# Editing a nanobody against a clostridial pyruvate kinase

The target is pyruvate kinase from an unclassified Clostridium, possibly a single domain of it: MNNEIKEYTIDRFEGDFAVCEDRDTGEMVDFKRDDLPQNAREGSILKYSNGKFEIDSKQEQEVSERIKQKMDNLWNN

The starting binder is a 126-residue nanobody: EVQLQASGGGLVQAGGSLRLSCAASGRTDDIKAMAWFRQAPGKEREFVTAILLSVDIPSYTDSVKGRFTISRDNAKNTVYLEMNSLKPEDTAVYYCATQVKRTYISLYREEGYDYWGQGTQVTVSS

The site is mostly strand. Target residues M28 to K32 meet the binder's CDR3, while target K6, Y8, F31, Y48 and F53 meet CDR2. Target D34 and D35, in a helix, face the binder's framework.

All structures and binding changes here are computational predictions, not observations. Numbering is sequential along each chain, rather than by an antibody scheme. Each round edits the parent, meaning the best design so far, and only an improvement replaces it.

## Round 1: S106A

Q: Where does S106A stand relative to the parent in predicted binding?

A: Level with it. In CDR3, serine and alanine both merely graze target D30, so the hydroxyl seems dispensable. Binder Y108 loses its hydrogen bond to the backbone of target K32 at no evident cost. The edit is not kept.

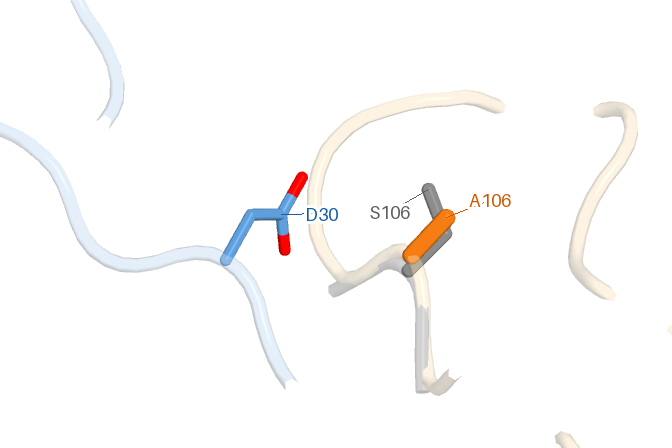
S106A beside target D30, with the old side chain gray, the new one orange and target residues blue. Throughout, dashed lines are the polar contacts of just the one model drawn; the discussion ignores those that don't recur across predictions.

## Round 2: V55Y, I105F and L107H

Q: Should I expect V55Y, I105F and L107H to boost binding?

A: No, expect a steep decline. In the parent, V55 of CDR2 rests against target K6, while I105 and L107 of CDR3 pack against target V29 and hydrogen-bond along its strand. With rings at all three positions, no reliable pose emerges. Crowding is plausible, but no single edit can be blamed.

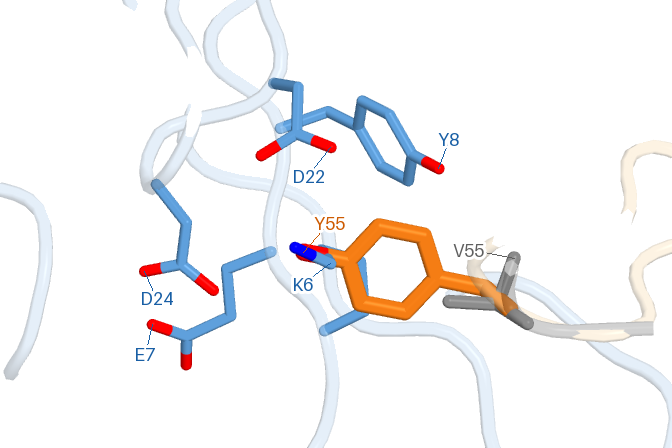
V55Y laid onto the parent's pose, near target K6, Y8 and D22.

## Round 3: P58I, S106H and L107W

Q: Evaluate P58I, S106H and L107W: better binder, worse binder, or equivalent?

A: A worse binder, by prediction. In CDR2, I58 only brushes target Y48, which proline packed against. H106 stays marginal. W107 lies against target D30 and F31 but gives up leucine's contact with target V29. Binder S59 gains a hydrogen bond to target D35, which apparently cannot offset the lost nonpolar packing.

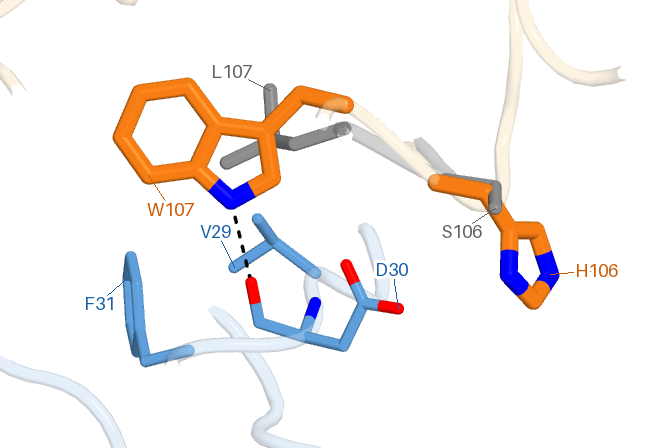
L107W and S106H with target V29, D30 and F31.

## Round 4: V55G

Q: Where does V55G rank against the parent in modelled binding?

A: Ahead of it. Valine packed against target K6, whereas glycine hardly reaches K6 or target Y48. However, neighbouring binder S54 now hydrogen-bonds to K6. Glycine may give CDR2 the room or backbone freedom to exchange a nonpolar contact for a polar one better suited to lysine. V55G is carried forward in the new parent.

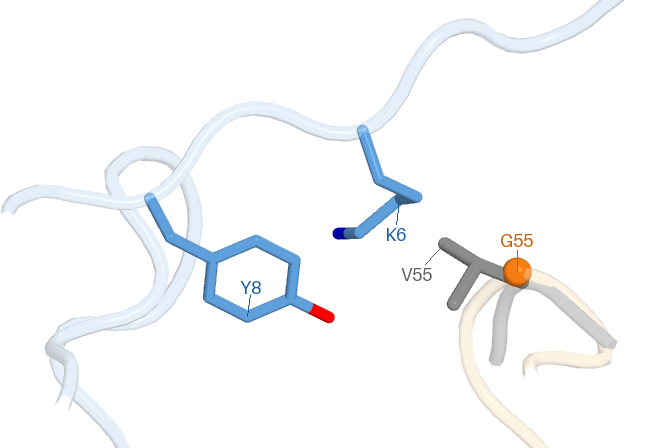
V55G near target K6 and Y8.

## Round 5: T103K

Q: Should I expect T103K to strengthen binding?

A: No, expect essentially no change. This CDR3 residue hydrogen-bonds to target M28 backbone to backbone, which lysine does just as threonine did. The added charge finds no steady partner, and the edit is dropped.

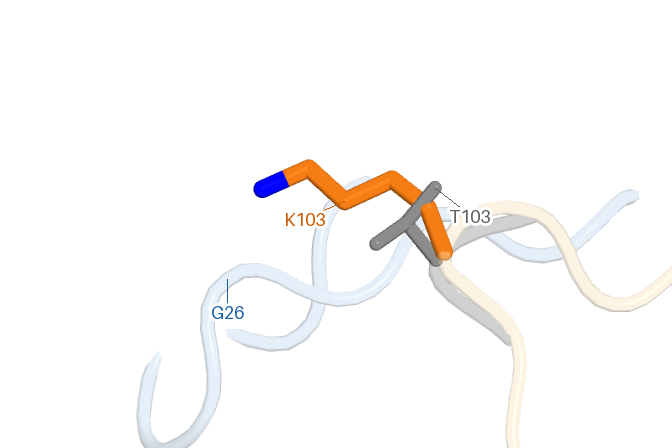
T103K near target G26.

## Round 6: L107F

Q: Evaluate L107F: better, worse, or equivalent?

A: A far worse binder in the prediction. Phenylalanine still covers target V29 and F31, but leucine's backbone hydrogen bond to target D30 disappears, as does the packing of binder L52 against F31. Binder Y104 and S106 gain hydrogen bonds to D30 without rescuing the design. The flat ring probably disturbs a fit that branched leucine achieves.

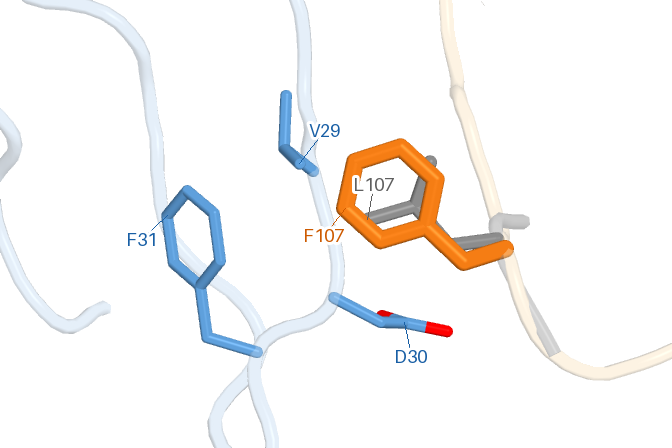
L107F with target V29, D30 and F31.

## Round 7: S54G, G55P and R102I

Q: Where do S54G, G55P and R102I leave predicted binding relative to the parent?

A: Behind it. Glycine at 54 cannot make serine's hydrogen bond to target K6, and P55 packs against that lysine instead. In CDR3, I102 loses arginine's faint contact with target E27. Binder D62 no longer sits close to the like charge of target D34, yet the design still slips, perhaps because the K6 bond is gone.

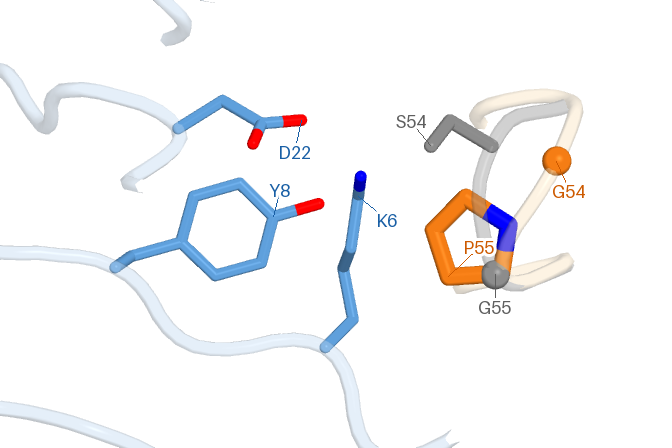
G55P and S54G near target K6, Y8 and D22.

## Round 8: G55R, P58T and Y108D

Q: Should I expect G55R, P58T and Y108D to improve binding?

A: No, expect a large decline, with no dependable pose. In this parent, G55 and P58 make only glancing contacts, but Y108 of CDR3 lies against target F17, D30, F31 and K32. Aspartate removes that ring and would bring negative charge near D30, while R55 would bring positive charge near target K6. Either could contribute.

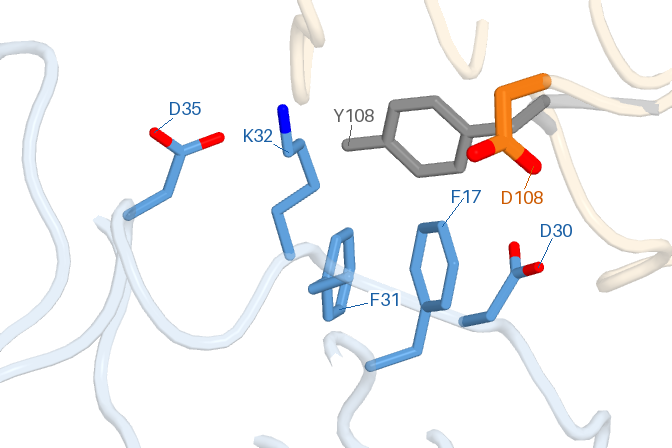
Y108D laid onto the parent's pose, with target F17, D30, F31 and K32.

## Round 9: G55T, I105M and S106Y

Q: Evaluate G55T, I105M and S106Y: stronger, weaker, or equivalent?

A: A weaker binder, as modelled. M105 preserves isoleucine's backbone bonds and its packing against target V29, and Y106 only skims target D30. T55 packs against target K6, while binder S54 loses its bond to K6 and binder Y108 its bond to target K32. Threonine, branched like valine, may undo what glycine allowed.

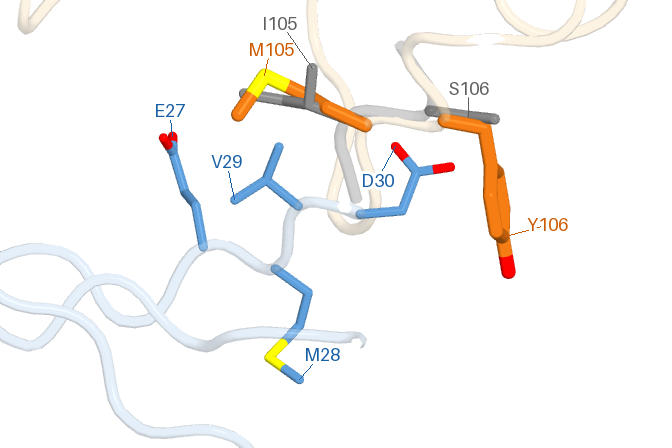
I105M and S106Y along target E27 to D30.

## Round 10: S54R

Q: Where does S54R stand against the parent in computed binding?

A: Far behind it. Serine hydrogen-bonded to target K6, and with arginine the binder finds no trustworthy pose. A long, positive side chain beside a lysine could both crowd and repel it, though without a pose this remains an inference.

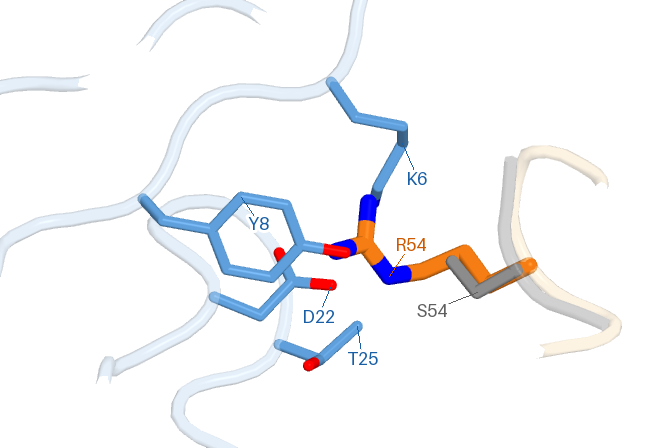
S54R laid onto the parent's pose, near target K6, Y8 and D22.

## Round 11: G55V, I105V and G112N

Q: Should I expect G55V, I105V and G112N to boost binding?

A: No, expect a sharp fall. Restored V55 packs against target K6, and binder S54 again loses its bond there. V105 keeps isoleucine's contacts, but binder L107 comes away from target F31, while binder S106 gains a bond to target D30. CDR3 position 112 stays clear of the target. Disturbances in both loops may add up.

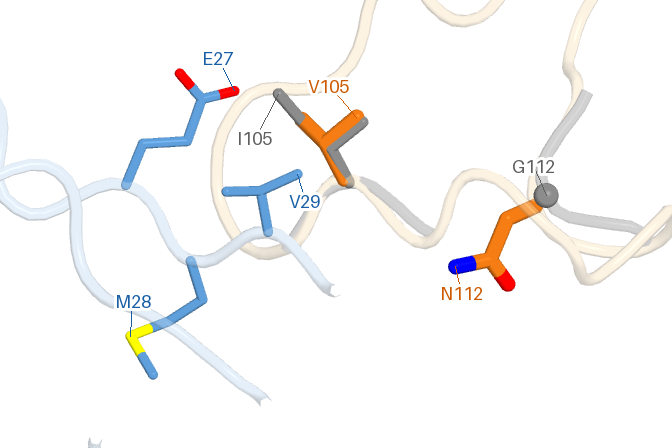
I105V and G112N, with target E27, M28 and V29.

## Round 12: P58H, S106K and L107P

Q: Evaluate P58H, S106K and L107P: better, worse, or equivalent?

A: A much worse predicted binder. H58 gains a backbone hydrogen bond to target Y48, and K106 forms no salt bridge with target D30. P107 touches D30 but abandons target V29 and F31, and binder Y108 loses its packing against D30. Leucine's backbone bond to D30 also goes, consistent with proline having no amide hydrogen to donate.

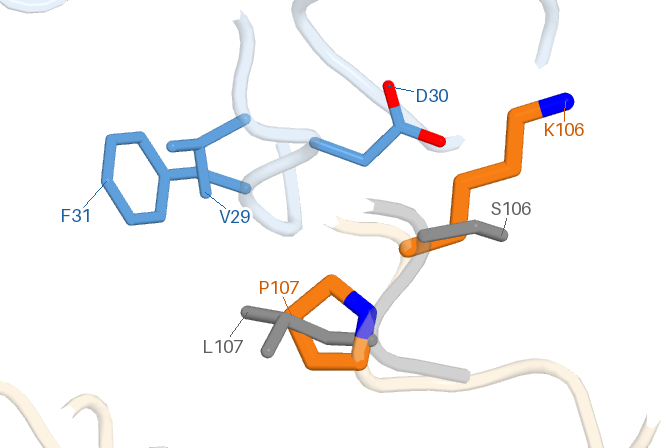
L107P and S106K with target V29, D30 and F31.

## Round 13: S54W, D56L and Y108L

Q: Where do S54W, D56L and Y108L put predicted binding relative to the parent?

A: Far behind. W54 replaces the hydrogen bond to target K6 with packing, and L56 in CDR2 grazes target Y48 as aspartate did. L108 reaches target F17 and K32 but loses D30, F31 and the bond to K32, suggesting that leucine covers too little surface. New hydrogen bonds from binder S59, Y104 and S106 to the target's aspartates do not compensate.

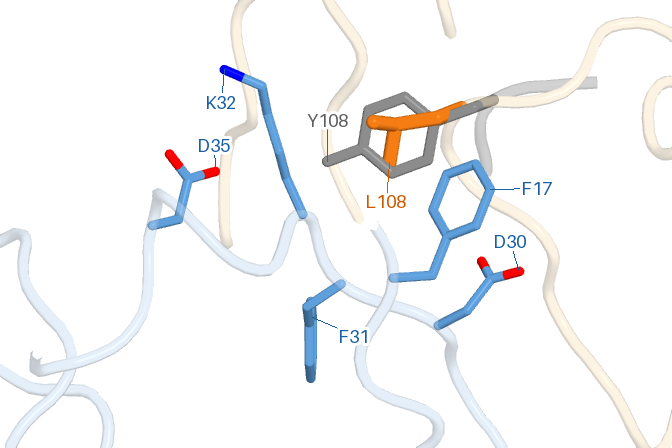
Y108L with target F17, D30, F31 and K32.

## Round 14: L52Q, T103V and I105H

Q: Should I expect L52Q, T103V and I105H to help binding?

A: No, expect a severe drop, with no credible pose. In the parent, L52 of CDR2 packs against target V29 and F31, and I105 against V29. Glutamine and histidine would put polar groups on this greasy patch. They are likelier causes than V103, since T103 binds target M28 through its backbone, but no edit is isolated.

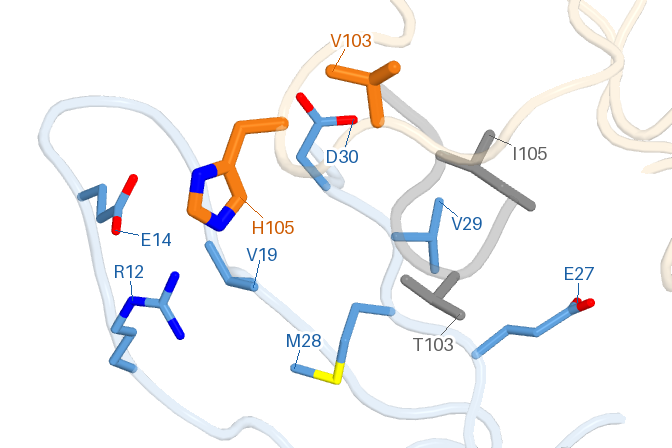
I105H and T103V laid onto the parent's pose, near target V19 and E27 to D30.

## Round 15: L107Y

Q: Evaluate L107Y: better binder, worse binder, or equivalent?

A: A far worse binder, computationally. Leucine packed against target V29 and F31 and bonded to D30, whereas tyrosine yields no convincing pose. Together with L107F, this suggests that shape matters here. Size alone cannot explain it, because the variant containing the larger tryptophan declined less against its own parent.

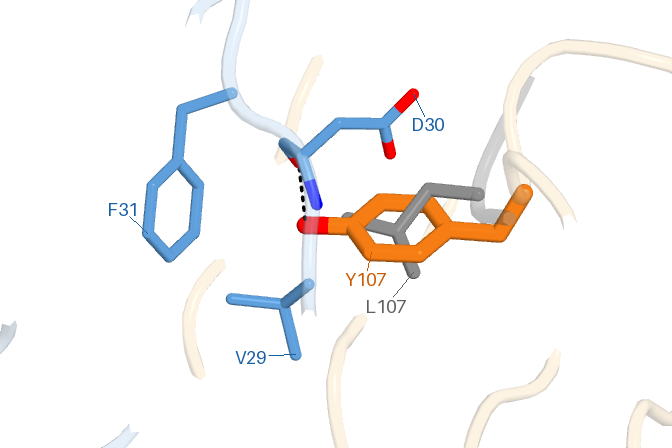
L107Y with target V29, D30 and F31.

## Round 16: D56N, T103K and S106T

Q: Where does the D56N, T103K and S106T variant stand in predicted binding?

A: About level with the parent. N56 still brushes target Y48, K103 keeps the backbone bond to target M28, and T106 still skims target D30. These side chains seem peripheral, and none of the edits is kept.

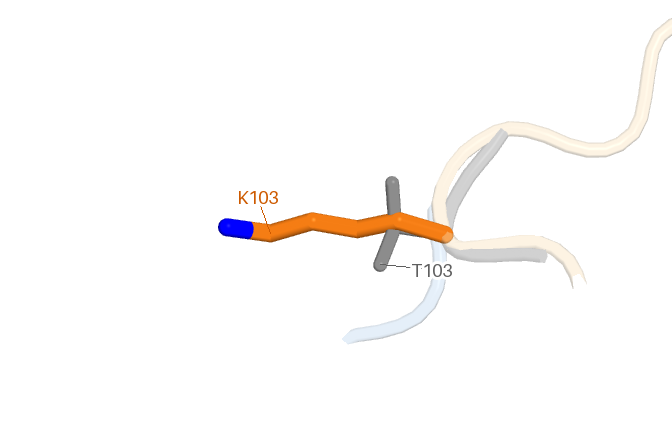
T103K, with no target residue close enough to be drawn.

## Round 17: R102K, S106A and Y108F

Q: Should I expect R102K, S106A and Y108F to boost binding?

A: Yes, a boost is likely. K102 and A106 remain at the fringes of target E27 and D30, respectively. F108 keeps tyrosine's packing against target F17, D30, F31 and K32 but loses the hydrogen bond to K32, so the ring seems to matter more than the hydroxyl. The contacts do not explain the gain. S106A was neutral on the starting design, but neither other edit is tested alone. All three are carried forward.

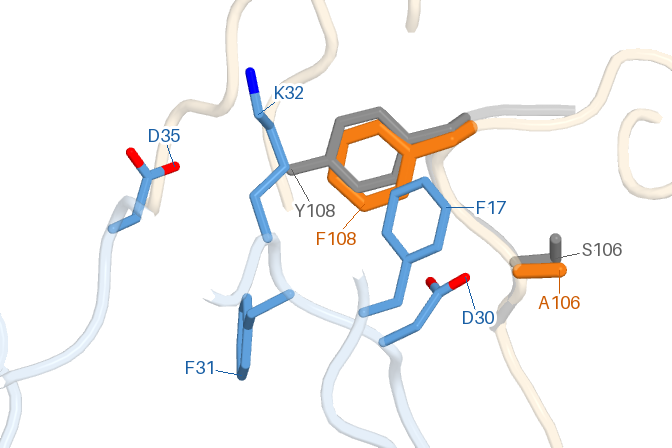
Y108F and S106A with target F17, D30, F31 and K32.

## The best design

The best design combines V55G, R102K, S106A and Y108F. It is predicted to bind far better than the starting nanobody, although its modelled interface is only moderately certain.

Final sequence: EVQLQASGGGLVQAGGSLRLSCAASGRTDDIKAMAWFRQAPGKEREFVTAILLSGDIPSYTDSVKGRFTISRDNAKNTVYLEMNSLKPEDTAVYYCATQVKKTYIALFREEGYDYWGQGTQVTVSS

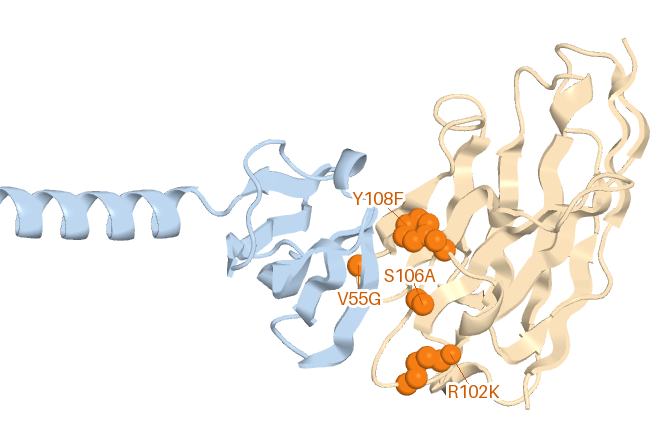
The final complex, with the target pale blue, the binder pale orange and side chains that differ from the start as orange spheres.

## What this target wants

The predictions favor a CDR3 that pairs with the target's strand through the backbone of binder positions 103, 105 and 107. Around it they favor aliphatic binder residues: L52 and L107 against target V29 and F31, and I105 against V29. Binder position 108 suits an aromatic ring spanning target F17, D30, F31 and K32, with no need for a hydroxyl.

In CDR2, the predictions favor serine at 54 and glycine at 55, a pairing that bonds to target K6. Binder positions 56, 103 and 106 accept the few modest side-chain changes tried together.

Other contacts persist but go untested. Binder I57 packs against target Y8, F31, Y48 and F53, and binder Y104 against target V19, M28 and V29. Binder K32, D62 and K65 form salt bridges with target E27, K32 and D35, respectively.

The predictions most directly disfavor phenylalanine or tyrosine at binder 107 and arginine at 54. Less certainly, since these edits come in groups, they argue against adding a side chain at 55, removing the ring at 108, or putting polar residues at 52 and 105.